# Shaping a nanobody against a Sphingomonas putative quinol monooxygenase

The starting design is a 113-residue nanobody that sits across a patch of helices and strands on its target, a putative quinol monooxygenase from an unclassified Sphingomonas. All structures and binding outcomes here come from computation, not measurement.

Target sequence: MRAKAEPRRAIRMYAKELSWRCAASLVLRTRPRVQVNKGNEAMAKVALLIEMNAKPGKEAEVEAFLAKEASLVAGEPGTLTWHAAKIEGETGVYRVFDTFVDEAARDAHLNGPAGQEFFDKAGELFSESKMSRLQVVAHK

Starting nanobody: DVQLVESGGGLVQPGGSLRLSCAASESLSDEDTIAWYRQGPGEQRELVAVILWGDITFYADSVKGRFTISRDNAKNMVYLLMSNLRPEDTAVYYCNRGFARPWGQGTQVTVSS

In silico complex, binder last:
Amino acid sequence: MRAKAEPRRAIRMYAKELSWRCAASLVLRTRPRVQVNKGNEAMAKVALLIEMNAKPGKEAEVEAFLAKEASLVAGEPGTLTWHAAKIEGETGVYRVFDTFVDEAARDAHLNGPAGQEFFDKAGELFSESKMSRLQVVAHK
Amino acid sequence: DVQLVESGGGLVQPGGSLRLSCAASESLSDEDTIAWYRQGPGEQRELVAVILWGDITFYADSVKGRFTISRDNAKNMVYLLMSNLRPEDTAVYYCNRGFARPWGQGTQVTVSS
Repeated sequence: MRAKAEPRRAIRMYAKELSWRCAASLVLRTRPRVQVNKGNEAMAKVALLIEMNAKPGKEAEVEAFLAKEASLVAGEPGTLTWHAAKIEGETGVYRVFDTFVDEAARDAHLNGPAGQEFFDKAGELFSESKMSRLQVVAHK
Repeated sequence: DVQLVESGGGLVQPGGSLRLSCAASESLSDEDTIAWYRQGPGEQRELVAVILWGDITFYADSVKGRFTISRDNAKNMVYLLMSNLRPEDTAVYYCNRGFARPWGQGTQVTVSS
């Protein structure tokens, strides 16, 4: 009896591998000509604001988590800027502001390792959080 | 503050299905982040699934392909459809908004032959 005809074909759909591997494998071998202004070529169109209150006593763990998030985000080509900060004069109150080339890039950030790590840790670390979708109206 | 009440748990055999419900006391909107968590015996509470705006969903690796989170804002409900249940899915299940306290009573799911 023949197994389902398409599970290997779905796994072997080259669209995922082709879009990722082809784009990555050859472009990196060109000499490093610094794009004069990557910000102008890949302008930020959308952003996220994440507001977080650490649970009491979790502040150090939150800051370690945010440092890990920064390292995960560094591998995201469509995430243009990412900043995590705490509110001066308050204990345990944090903001993350990040910008993206488009909505697909923002979705990829949330679907990728950084998003997964945030969702995995949020219940342990935060008494409160909120995510806001933003359209960028100005940048420099 | 929105109150969330979980229901729909029960005893089910391995391979079975259940649909959990999360009823909100106030209107839900696309801006609300709702997550399902679970806590097994002697374990820490862990994330199971999240639903954000625009049908954006996230699942823990252990439940991907088996669980589906959805919401109906008109009814102020969020659902977790659990399929192909395994003994490891045995836990008290909780829903929460914004990942913050307070946690509800939860609903017990027991997967046992």

Residues are numbered sequentially along each chain, not by an antibody scheme. In the binder's CDR2 loop, Trp53 lies against target Leu48, Leu110, Met131 and Arg133, and Glu31 of CDR1 forms a salt bridge with the same arginine. Binder residues Leu47, Val50, Phe58 and Phe99 gather around Phe119 on a target helix, while Gly98 of CDR3 hydrogen-bonds to Ser129 on a target strand.

## CDR3 between helix and strand

The first step changes Arg101 to Asp in CDR3, and the modelled interaction gets much stronger. The arginine only grazes target Ser127. The aspartate rests against it, makes a backbone hydrogen bond with it and forms a salt bridge with target Lys55, so a negative charge probably suits this spot better. Binder Tyr37 also gains a hydrogen bond to the backbone of target Gly123. This design becomes the parent, the best so far, on which edits are made and judged.

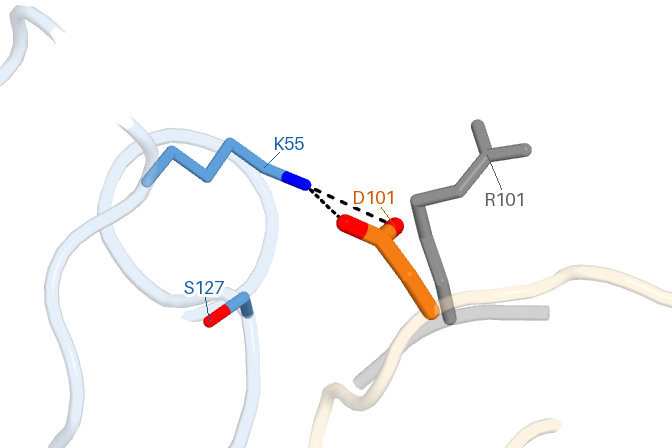
Arg101 to Asp, with the old side chain in gray, the new one in orange, and target Lys55 and Ser127 in blue. These views use one predicted model apiece and draw its polar contacts as dashes; the text follows the consensus of the predictions, so the two can differ.

Changing Phe99 to Asn in the same loop has a strongly negative predicted effect. The phenylalanine covers target Phe118, Phe119, Ala122 and Gly123, whereas the variant has no reliably predicted binding position. A small polar amide is probably a poor partner for this hydrophobic surface, and the parent stands.

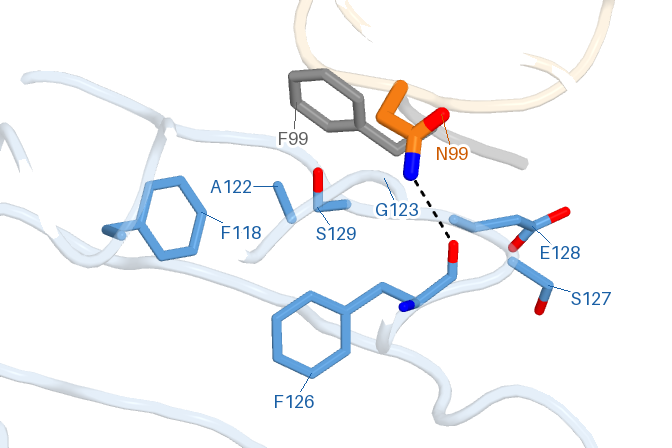
Phe99 to Asn, near target Phe118, Ala122 and Gly123.

The next step combines Trp53 to Phe in CDR2 with Gly98 to Trp and Phe99 to Leu in CDR3, and the design ranks higher. Phe53 keeps the tryptophan's partners. As the binder shifts, position 98 trades its backbone hydrogen bonds for packing against target Phe118, Phe119, Ala122 and Ser129, while Leu99 meets target Ala122, Glu128 and Ser129. Some contacts go, including the hydrogen bond from binder Tyr37. Trp98 appears to inherit the aromatic role of Phe99, though no single edit can be credited. All three are carried forward.

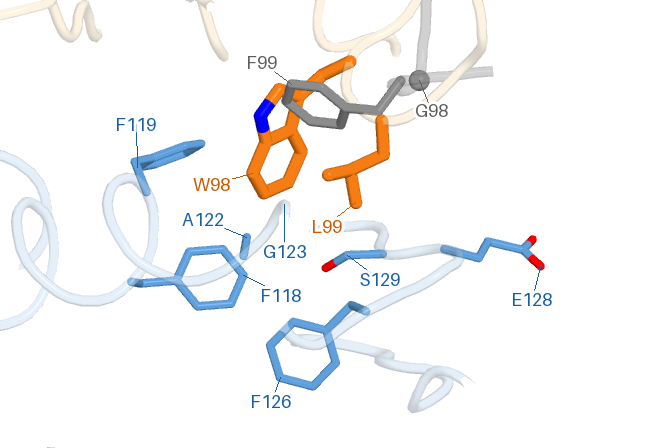
Gly98 to Trp and Phe99 to Leu by target Phe118, Phe119 and Ser129, with the old binder overlaid on the new pose.

## CDR2 and CDR3 along the helical face

Within CDR2, Leu52 to Phe, Thr57 to Asn and Phe58 to Asp together rank far lower than the parent. Beforehand, Leu52 touches target Leu110, Phe119 and Met131, Phe58 touches target Gly115, Gln116 and Phe119, and Thr57 has no consistent partner. Afterward, the binder cannot be placed with confidence. A charge beside target Phe119 is a plausible cause, but the edits are not separated here, and none is kept.

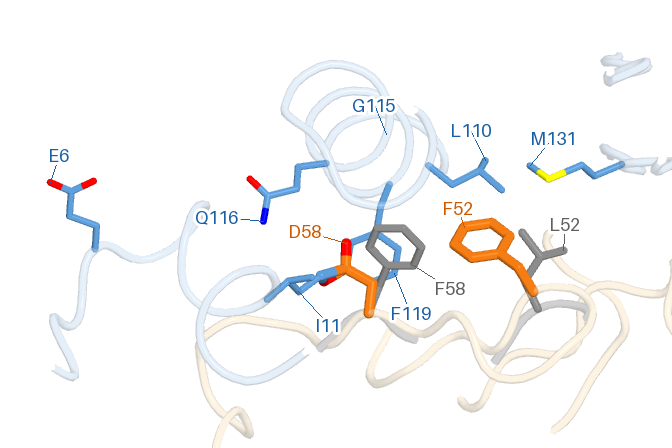
Leu52 to Phe and Phe58 to Asp, with target Leu110, Gln116, Phe119 and Met131.

With Phe58 to Leu alone, the modelled interaction gets weaker. The binder moves, and the leucine reaches the ring's former partners plus target Asn111, while binder Leu52 loses target Met131. A flat ring may fit this helical surface better than a branched chain does, so reaching more neighbors need not help. Phe58 stays.

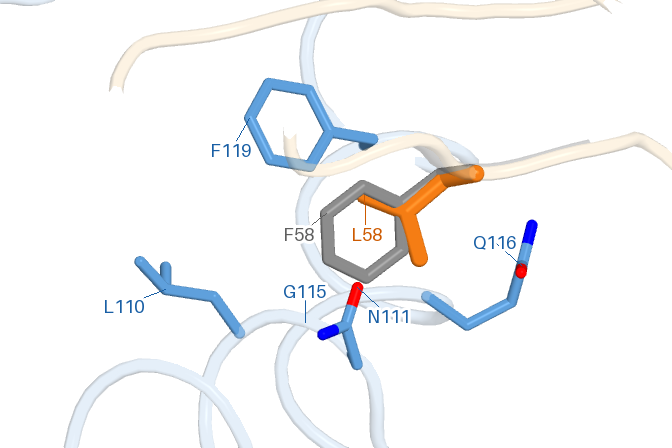
Phe58 to Leu by target Asn111, Gly115, Gln116 and Phe119, with the old binder overlaid on the new pose.

Another CDR2 step makes Val50 to Thr, Thr57 to Asp and Tyr59 to Phe, and its predicted effect is strongly negative. Position 50 still meets target Phe119, position 57 still lacks a regular partner, and position 59 still just brushes target Gln116. The contacts do not explain the drop, and the edits are discarded.

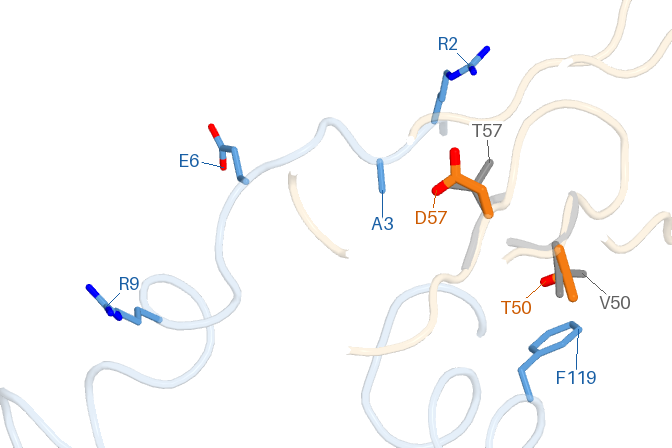
Val50 to Thr and Thr57 to Asp, with target Glu6, Arg9 and Phe119.

Combining Ile56 to Trp in CDR2 with Trp98 to Leu and Leu99 to Tyr in CDR3 makes the modelled interaction much weaker. In the shifted complex, position 56 keeps target Leu110 but exchanges Asp107 for Asn111 and Phe119. Leu98 retains only target Phe119, and Tyr99 leaves the strand to lie on target Phe118 and Ala122. Losing the broad face of Trp98 may contribute. The parent is unchanged.

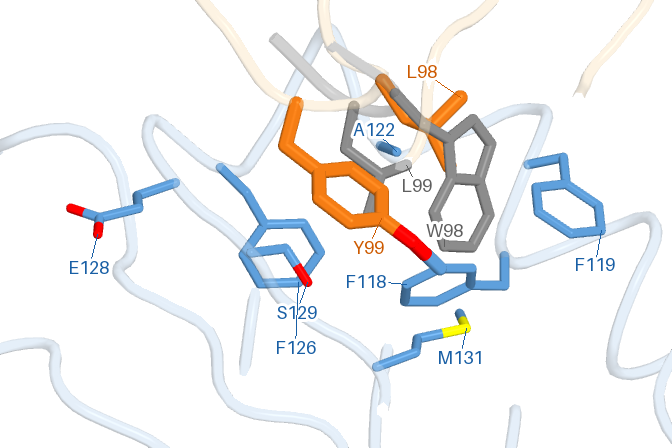
Trp98 to Leu and Leu99 to Tyr by target Phe118, Phe119 and Ala122, with the old binder overlaid on the new pose.

Changing Phe58 to Tyr in CDR2 has a positive predicted effect. The ring leaves target Gly115 but stays against Gln116 and Phe119, and the residue now hydrogen-bonds to target Asp120. The backbone of binder Thr57 also bonds to target Gln116. Tyrosine seems to preserve aromatic packing while offering a hydroxyl to the polar rim of the patch. This design is the new parent.

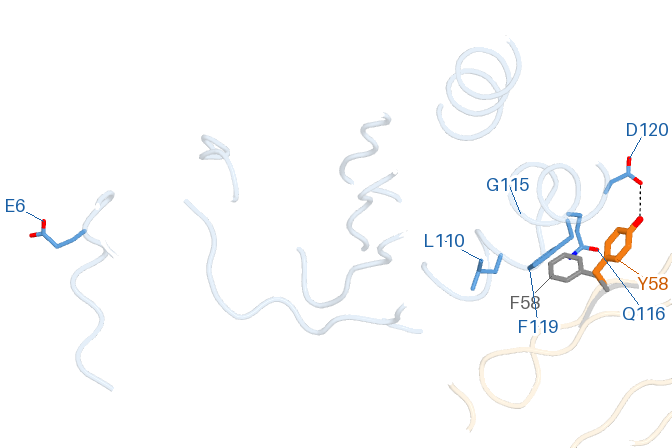
Phe58 to Tyr, with target Gln116, Phe119 and Asp120.

## The strands around target Met131 and Arg133

The CDR2 edit Phe53 to Ile ranks far lower. The parent's ring lies among target Leu48, Leu110, Met131 and Arg133, but with isoleucine no dependable arrangement emerges. Hydrophobicity alone appears insufficient here, and the edit is dropped.

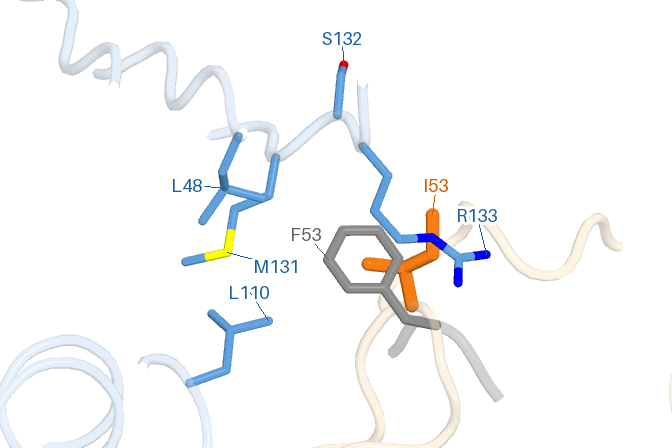
Phe53 to Ile by target Leu48, Leu110, Met131 and Arg133, with the variant overlaid on the parent's pose.

When Asp30 to Gly and Glu31 to Gly in CDR1 accompany Leu99 to Ile in CDR3, the modelled interaction gets much weaker. Position 30 hardly reaches target Arg133 either way, but Gly31 cannot make the salt bridge to it. The binder shifts, and Ile99 picks up target Phe126 and Ser127 while losing Ser129. The missing charge pair and a more flexible loop could both matter. None of these edits is kept.

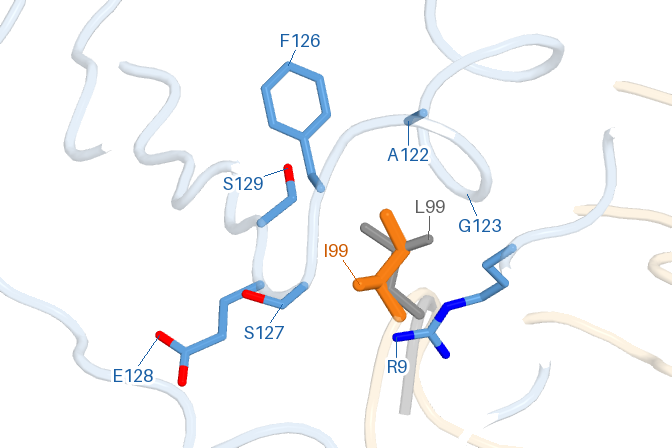
Leu99 to Ile by target Ala122, Phe126, Ser127 and Glu128, with the old binder overlaid on the new pose.

For Phe53 to Gln, the predicted effect is strongly negative. The ring's packing against the target's leucines, methionine and arginine gives way to an uncertain placement of the binder, so Phe53 remains. Since tryptophan and phenylalanine both sit here, while isoleucine and glutamine fare poorly, the site probably prefers an aromatic face.

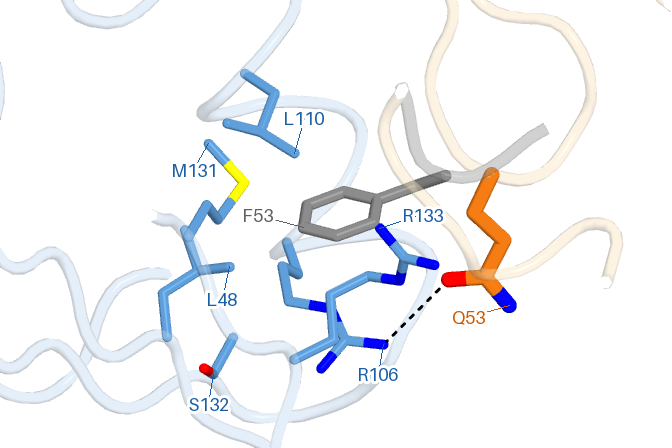
Phe53 to Gln, with target Leu48, Leu110, Met131 and Arg133.

## Around target Phe119 and Leu110

Changing Val50 to His in CDR2 gives a design that ranks lower. Both side chains touch target Phe119, but the binder's Glu31 loses its salt bridge, Trp98 loses target Ser129, and Leu99 loses target Ala122. The larger, more polar histidine may disturb how the other loops sit, and valine is retained.

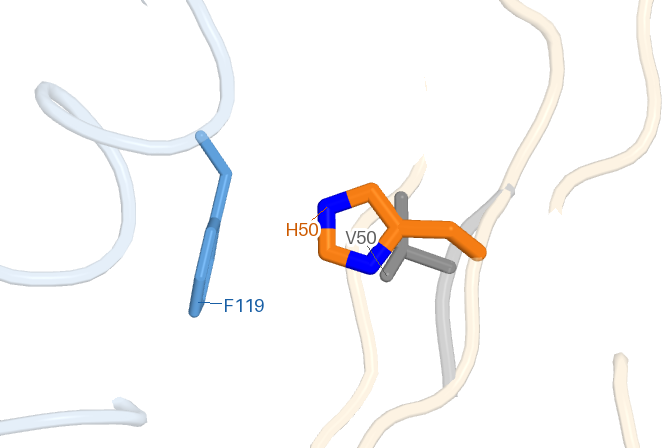
Val50 to His, beside target Phe119.

Nearby, Leu52 to Phe on its own weakens the modelled interaction. In this parent the leucine touches only target Phe119. The phenylalanine adds target Leu110 and Met131, but the binder shifts, suggesting that the extra bulk compromises the overall fit. Leu52 stays.

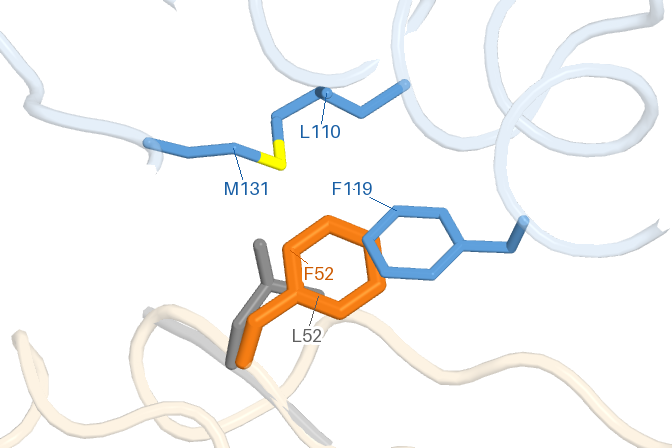
Leu52 to Phe, with target Leu110, Phe119 and Met131.

A step from Ile56 to Glu, also in CDR2, ranks far below the parent. Isoleucine rests on target Asp107 and Leu110, whereas the variant yields no trustworthy complex. Glutamate would bring a negative charge beside an acidic and a hydrophobic side chain, a likely mismatch. It is not adopted.

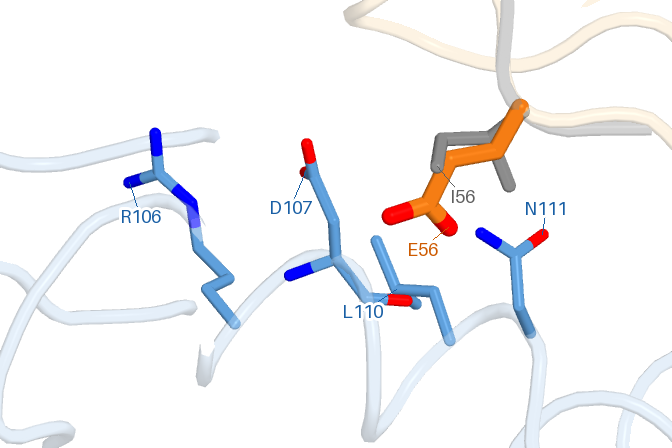
Ile56 to Glu by target Asp107 and Leu110, with the variant overlaid on the parent's pose.

Making Tyr58 to Phe in CDR2 with Trp98 to Gly and Leu99 to Phe in CDR3 restores the starting residues there, with a strongly negative predicted effect. The binder shifts, Gly98 regains its hydrogen bonds to target Ser129, and Phe99 returns to target Phe118 and Phe119. However, the hydrogen bond to target Asp120 disappears, as do the binder's Glu31 salt bridge and Ile56 packing. The recovered contacts apparently do not compensate, and the parent stands.

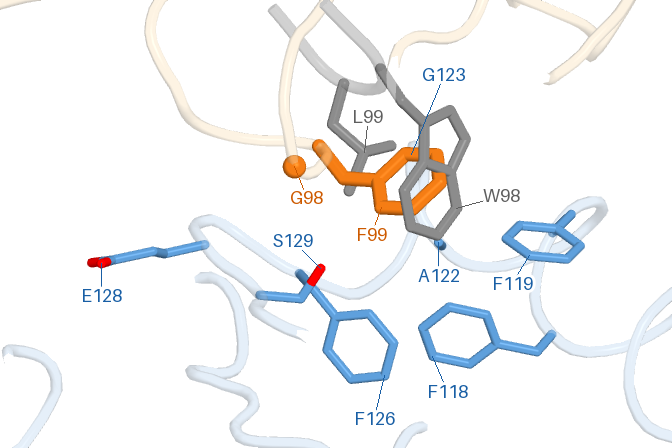
Trp98 to Gly and Leu99 to Phe, with target Phe118, Phe119, Ala122 and Ser129.

## The interface as a whole

The best design carries Trp53 to Phe, Phe58 to Tyr, Gly98 to Trp, Phe99 to Leu and Arg101 to Asp. It ranks far higher than the start, and its interface is predicted with confidence.

Final nanobody: DVQLVESGGGLVQPGGSLRLSCAASESLSDEDTIAWYRQGPGEQRELVAVILFGDITYYADSVKGRFTISRDNAKNMVYLLMSNLRPEDTAVYYCNRWLADPWGQGTQVTVSS

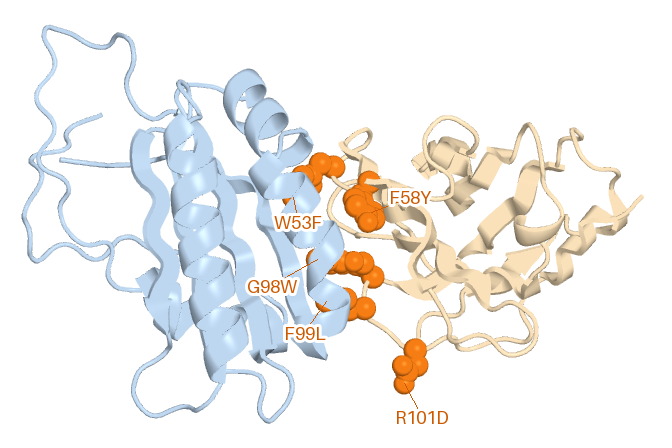
The final complex, with the target in pale blue, the binder in pale orange and side chains that differ from the start as orange spheres.

The predictions favor a binder that covers the target's hydrophobic patch with aromatic rings: Phe53 by target Leu110 and Met131, Tyr58 by target Phe119 and Asp120, and Trp98 by target Phe118 and Phe119. Smaller hydrophobic residues fill in at binder positions 50, 52, 56 and 99, although Trp98 and Leu99 are supported only in combination.

At the edges, the predictions favor acidic binder residues. Glu31 pairs with target Arg133, and Asp101 brings a large predicted gain when introduced, though its bridge to target Lys55 is not among the final design's contacts. They disfavor losing the ring at binder position 53 or 58, adding bulk at 50 or 52, and placing an acid at 56 or a small polar side chain at 99.